Researcher: The target is a CopG domain-containing protein of the ribbon-helix-helix family. The site is mostly helical, with adjoining loops, and the binder is an antibody Fv.

Target sequence: MSSSFSLPKLLVAQIGALVASGHFSSRSDVVKEALRFFLEEKQHFRTAAAVELYRRGQATLTKGAEIASLRPEAFREILRDQGVVLPDTVEWESIG

Starting antibody: VH: QVQLQQSGPELVRPGASVKMSCKASGYTSSTYIIHWVKQRPGQALEWIGMILTGEDFITLNQKFRGKATLNVDKSSNTAYMQLSSLTSEDSAVYYCARSSGLLKYWGQGTTLTVSS VL: DIQMTQSPASLSASVGETVTITCRASENINKYLTWYQQKQGKSPQLLVYNANKLLEGVPSRFSGSGSGTQFSLKINSLQPEDFGGYFCQHVYVLPHTFGGGTKLEVK

Folding the sequences together gives this model.
């Protein structure tokens, strides 16, 4: 799935220079690598993304915990802390 | 029921550090979140940060980076906050709060007075 | 960070009156807004979570409403114990920022 973004002129020039110098094969590859690095280094943002995906029904509890790199119990506490209602008794039946 | 008991009031000089505690009692799981909140007299509450126990996950308000340090001692079920390089702006009541499901449990507050 | 703007900052009312306190978020926070009561010298007490859900034990004269960026706490038929401070807080994303507070005083 493709998406488009508006970027500052200096960033666009830097991305183009990295491609022109042969460090990356495409402008898309520069952006993808930067985003992967950002998410790998920032636990807070991994968790924020996982919570939002869970809220939108785009991730299961198990998948959300994987995205956040948290144990399922820890991810459940994050969800509850941010207002998500989780049925305690139904959860093990759903996992099973 | 979960109860949070905070350490007693502190009177300190500018430039010093202080470490305050928040001990949970009652029915407590091994995985939970402790929030810390500042309230200066007559002012609104200000979120300092949180720590998720059992994980290496601490989030601080950027205003408090370099000022506040959070940790937890699992064996005593006690959360700690250290404030460094104290100034008069740090004089406040500090609350700890724990989420248990959608319920929030608050400690009674620790009054910090920073005076020369 | 998401900013919470709470109004009014202070409000005078008599026992039996109905009052409304509002909070506005700088960004869409869906339903993830919490209301607290804080009596002088005490820690906050949860009243409402997820915009309109009353915590068990909170009198039904309290009600919350709103979604997105506009939220209200309504107190019908004020009782003497209702005077004090009120705060909103969002829990949508970290940091969980607070509104500036409303001081509800007896007229």

How does the antibody sit on this site?

Modeller: All structures and binding outcomes here come from computation, with none measured. Numbering is sequential along each chain. HC and LC mark the antibody's heavy and light chains, and residues without either label belong to the target.

HC Ile33, HC Leu52 and HC Phe57 pack around Ile78, while HC His35 and HC Ser99 hydrogen-bond to Asp81. HC Thr31 and HC Glu55 reach Arg71, and the light chain meets Glu52, Arg55, Gln82 and Gly83. This is the initial reference, meaning the best design so far, on which each candidate is built.

Researcher: What happens with HC Glu55 to Tyr in CDR-H2, together with LC His96 to Leu in CDR-L3?

Modeller: The result is a large predicted loss. In the reference, HC Glu55 forms a salt bridge with Arg71, hydrogen-bonds to its backbone and packs on Leu70 and Ala74. LC His96 rests against Asp81. The candidate has no reliable pose, so its contacts are unknown, though leucine would be a poor neighbour for a carboxylate.

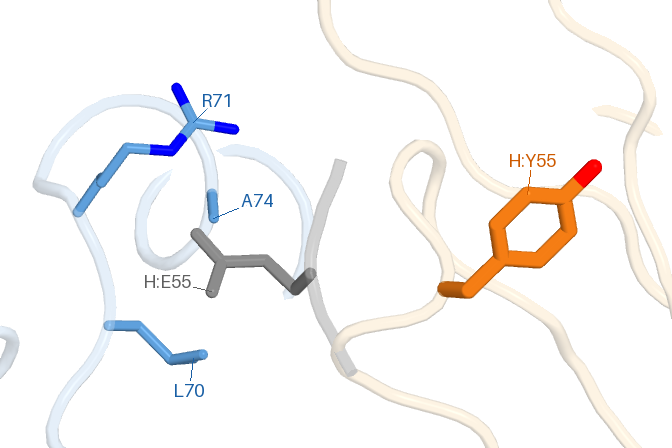
HC Glu55 to Tyr, overlaid on the reference pose near Leu70, Arg71 and Ala74, with the old side chain gray, the new one orange and target residues blue. The close-ups each come from a single predicted structure, whose polar contacts are dashed; the discussion ignores those that don't recur across predictions.

Researcher: And LC Val91 to Trp, in CDR-L3?

Modeller: That is predicted to diminish binding sharply. The valine packs against Gln82, and with tryptophan the antibody cannot be placed with confidence. The indole may be too big for the space.

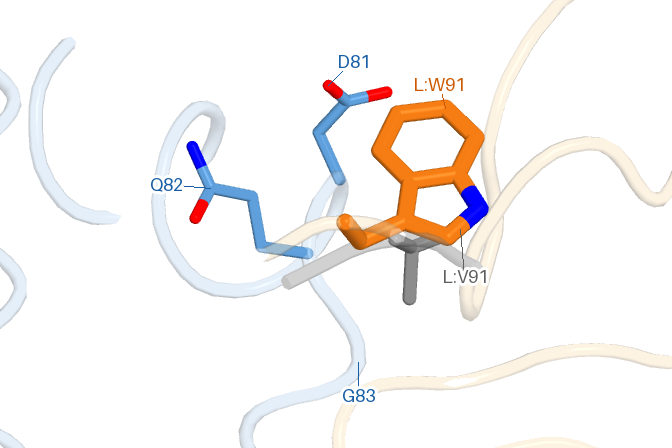
LC Val91 to Trp beside Asp81, Gln82 and Gly83.

Researcher: What about HC Ser99 to His with HC Leu102 to Arg, both in CDR-H3?

Modeller: Predicted binding is about level, so the reference stays. HC His99 makes no consistent target contact, giving up the serine's hydrogen bond to Asp81. HC Arg102 forms a salt bridge with Glu93, where leucine only grazes Arg80 and Gly83. The two effects may cancel.

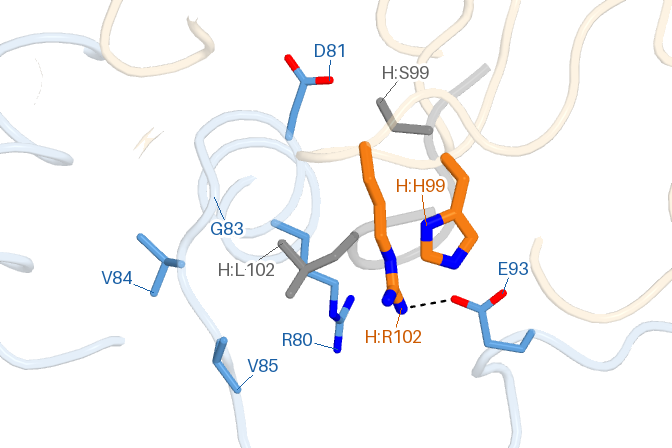
HC Ser99 to His and HC Leu102 to Arg near Arg80, Asp81, Gly83 and Glu93.

Researcher: How does HC Ile33 to His in CDR-H1 fare alongside LC Tyr32 to Gln in CDR-L1?

Modeller: It brings a large predicted loss. HC Ile33 packs on Glu77, Ile78 and Asp81, and LC Tyr32 lies against Arg55 and Gly83. No dependable pose emerges for the candidate. Both replacements are more polar and may pack less well, but their effects cannot be separated.

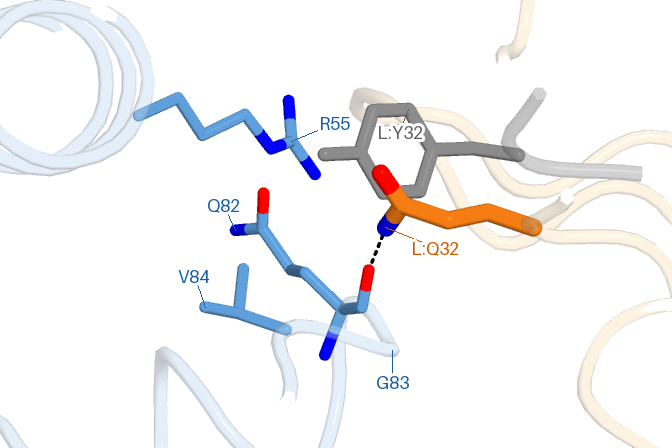
LC Tyr32 to Gln near Arg55, Gln82, Gly83 and Val84.

Researcher: Suppose CDR-H3 takes HC Ser99 to Lys and HC Gly101 to Tyr.

Modeller: The pair is predicted to diminish binding. HC Lys99 touches Asp81 but loses the hydrogen bond and forms no salt bridge, despite its charge. HC Tyr101 packs on Arg80, Val85 and Thr89, whereas glycine just brushes Arg80. That added packing may not make up for the lost bond or the glycine's flexibility.

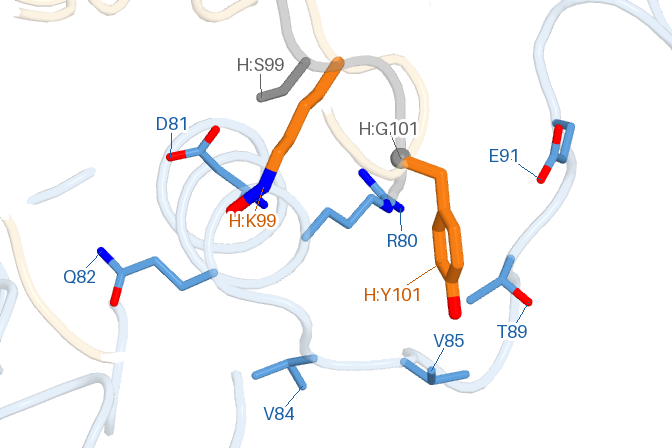
HC Ser99 to Lys and HC Gly101 to Tyr near Arg80, Asp81, Val85 and Thr89.

Researcher: What comes of HC Phe57 to Tyr in CDR-H2 with LC His96 to Gln?

Modeller: A predicted gain, and this candidate becomes the reference. HC Tyr57 keeps the ring's packing on Gln43, His44, Thr47 and Ile78. LC Gln96 hydrogen-bonds to both the side chain and backbone of Asp81, which histidine only packs against. HC Leu52 also picks up Leu70. The amide's bonds are a plausible cause, although neither change is tested alone.

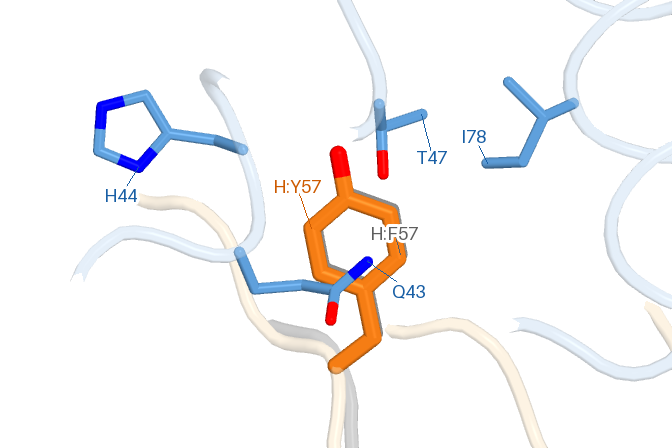
HC Phe57 to Tyr beside Gln43, His44, Thr47 and Ile78.

Researcher: What does HC Leu52 to Tyr do in CDR-H2?

Modeller: It gives a predicted loss. Leucine sits on a nonpolar patch of Leu70, Ala74 and Ile78. Tyrosine keeps Ala74 and reaches Glu77, but leaves the other two. HC Thr31 also loses its hydrogen bond to Arg71 and its packing on Glu73 and Ala74, suggesting that the ring disturbs the surrounding fit.

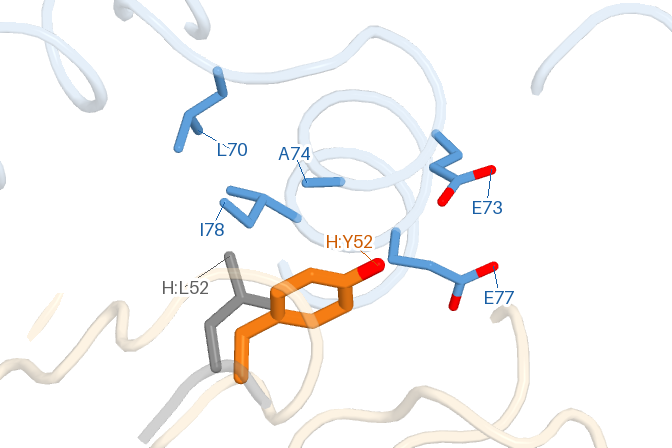
HC Leu52 to Tyr near Leu70, Ala74, Glu77 and Ile78.

Researcher: And HC Leu52 to Gln?

Modeller: The predicted loss is large, and the pose is too uncertain to read. Glutamine is close to leucine in size, but its polar amide probably suits that hydrophobic patch badly.

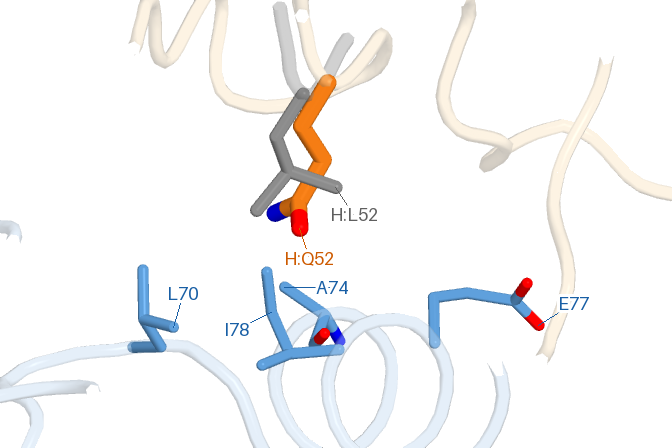
HC Leu52 to Gln, overlaid on the reference pose near Leu70, Ala74 and Ile78.

Researcher: How about HC Leu52 to Phe, with LC Gln96 back to His?

Modeller: Together they are predicted to diminish binding greatly. No credible pose results. The candidate replaces both the leucine on the nonpolar patch and the glutamine bonded to Asp81, so either change may contribute. Taken with the tyrosine result, it suggests that shape matters at HC position 52 as well as hydrophobicity.

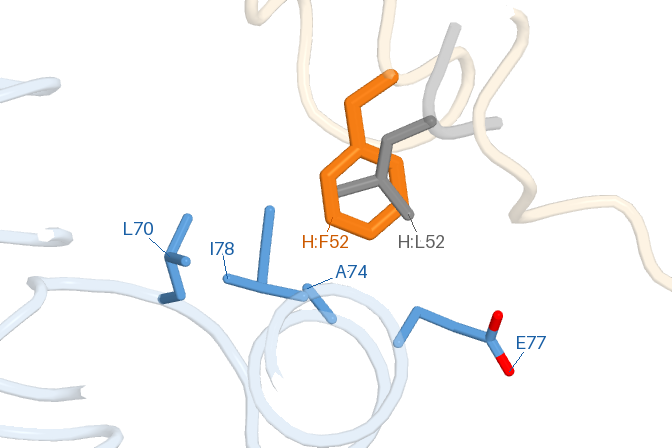
HC Leu52 to Phe near Leu70, Ala74, Glu77 and Ile78.

Researcher: What follows from HC Ile33 to Tyr alone?

Modeller: A large predicted loss, with no settled placement of the antibody. Isoleucine fits against the helix carrying Glu77, Ile78 and Asp81. A flat, polar-tipped ring may not fit there, which would also agree with the earlier histidine candidate.

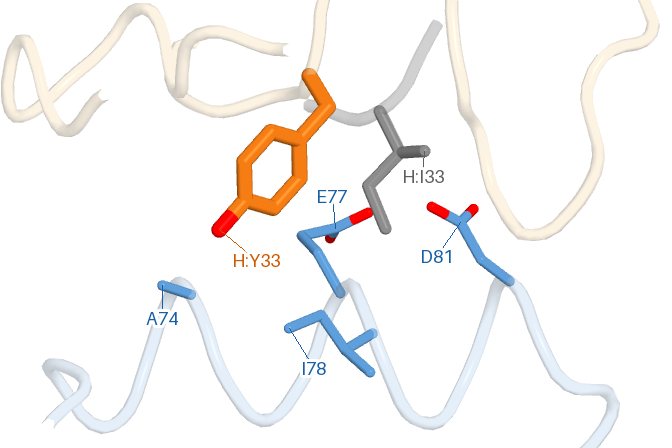
HC Ile33 to Tyr beside Glu77, Ile78 and Asp81.

Researcher: Consider HC Glu55 to Arg with LC Tyr92 to Gly, in CDR-L3.

Modeller: This combination is predicted to diminish binding severely. It yields no trustworthy pose, so any explanation is an inference. HC Arg55 would put a positive charge where glutamate pairs with the target's Arg71. LC Gly92 would lack the side chain that hydrogen-bonds to the target's Glu52 and packs on its Arg55.

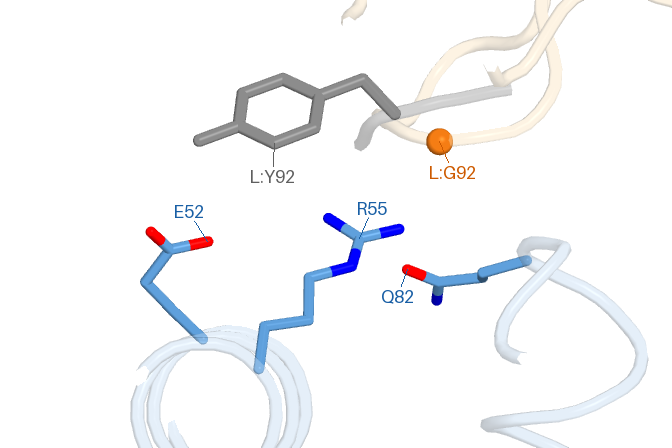
LC Tyr92 to Gly near the target's Glu52, Arg55 and Gln82.

Researcher: What if HC Glu55 to Tyr is paired with HC Gly101 to Leu?

Modeller: That makes for a predicted loss. HC Tyr55 keeps the packing on Leu70 and Ala74 and the bond to the Arg71 backbone, while a hydrogen bond replaces the salt bridge. HC Leu101, like glycine, hardly reaches the target. HC Thr31 loses its packing on Glu73 and HC Leu52 loses Ile78, so the added bulk may shift neighbouring residues.

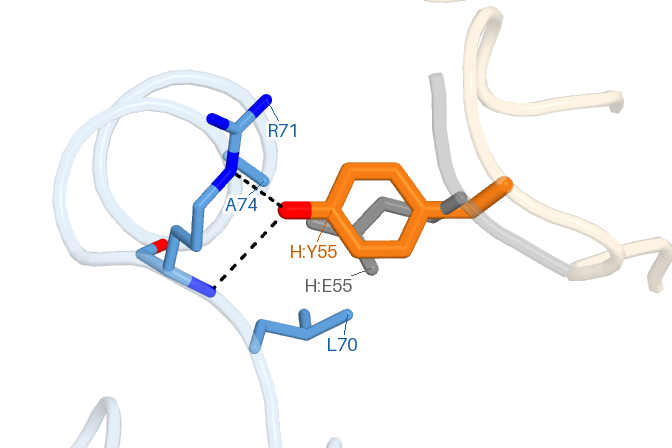
HC Glu55 to Tyr beside Leu70, Arg71 and Ala74.

Researcher: How does LC Leu94 to Tyr, in CDR-L3, compare?

Modeller: It is predicted to boost binding and is carried forward in the new reference. The leucine only skims Gln82, whereas tyrosine packs against it and hydrogen-bonds to Asp81. Its longer reach and hydroxyl seem to outweigh two lost contacts: HC Leu52 with Leu70, and the bond from LC Gln96 to the Asp81 side chain.

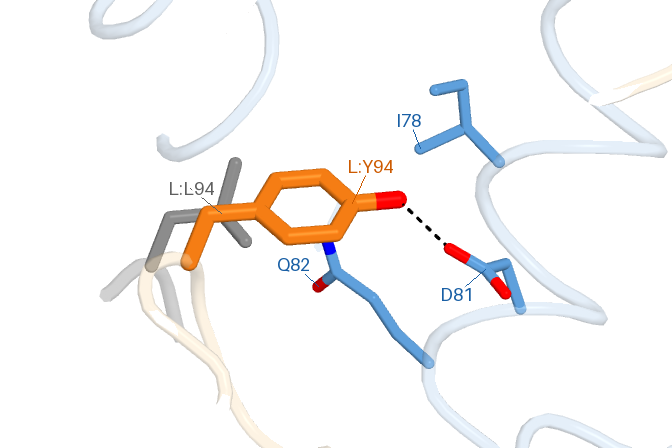
LC Leu94 to Tyr near Ile78, Asp81 and Gln82.

Researcher: And HC Ser100 to Val in CDR-H3, with LC Asn50 to His in CDR-L2?

Modeller: The outcome is a predicted loss. Valine has no hydroxyl to keep the serine's hydrogen bond to Glu93, while LC His50 preserves the bond to the Gly83 backbone. LC Tyr49 gains packing on Trp92, but LC Val91 comes away from Gln82. Either lost contact could matter.

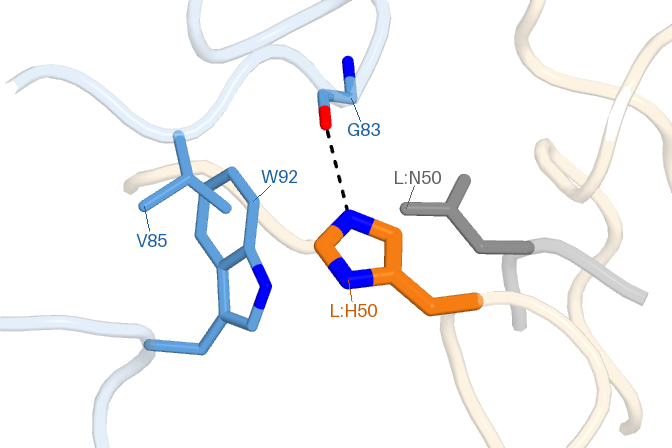
LC Asn50 to His near Gly83, Val85 and Trp92.

Researcher: What about HC Glu55 to Thr, with HC Lys104 to Arg in CDR-H3?

Modeller: They are predicted to boost binding, and both enter the reference. HC Arg104 keeps the lysine's salt bridge with Asp81 and adds a hydrogen bond to its backbone, as a guanidinium's extra donors allow. HC Thr55 packs only on Leu70, giving up Ala74 and the glutamate's links to Arg71. However, the HC Gly54 backbone now bonds to Arg71, HC Leu52 regains Leu70, and HC Tyr57 hydrogen-bonds to His44. The smaller threonine may let the loop settle, but neither change can be credited alone.

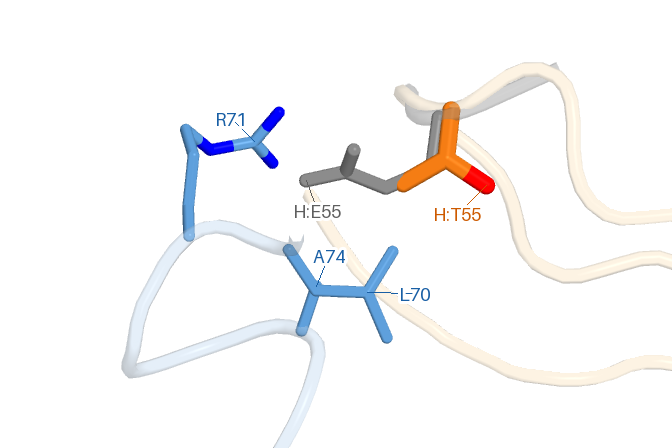
HC Glu55 to Thr near Leu70, Arg71 and Ala74, with the earlier binder overlaid on the new pose.

Researcher: Which design is best overall?

Modeller: That last candidate, with a large predicted gain over the start and a moderately confident interface. It carries HC Glu55 to Thr, HC Phe57 to Tyr, HC Lys104 to Arg, LC Leu94 to Tyr and LC His96 to Gln.

Final antibody: VH: QVQLQQSGPELVRPGASVKMSCKASGYTSSTYIIHWVKQRPGQALEWIGMILTGTDYITLNQKFRGKATLNVDKSSNTAYMQLSSLTSEDSAVYYCARSSGLLRYWGQGTTLTVSS VL: DIQMTQSPASLSASVGETVTITCRASENINKYLTWYQQKQGKSPQLLVYNANKLLEGVPSRFSGSGSGTQFSLKINSLQPEDFGGYFCQHVYVYPQTFGGGTKLEVK

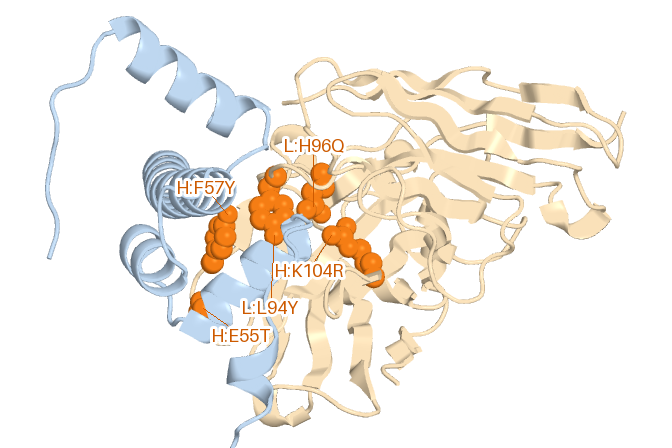
The final complex, with the target pale blue, the antibody pale orange and side chains that differ from the start as orange spheres.

Researcher: So what does this target want from a binder?

Modeller: The predictions favor surrounding Asp81 with hydrogen-bond donors: HC His35, HC Ser99, LC Tyr94, LC Gln96 and the positively charged HC Arg104. Around Ile78 they favor branched aliphatic side chains at HC Ile33 and HC Leu52, with an aromatic ring at HC position 57. LC Tyr32 and LC Tyr92 cover the target's Arg55, and the compact LC Val91 fits against Gln82.

They disfavor rings at HC positions 33 and 52, glutamine at HC position 52 and tryptophan at LC position 91. Bulky residues at HC positions 55 and 101 also look unpromising, though they are only tested alongside other changes. The salt bridge to Arg71 appears dispensable when the surrounding packing and hydrogen bonds hold.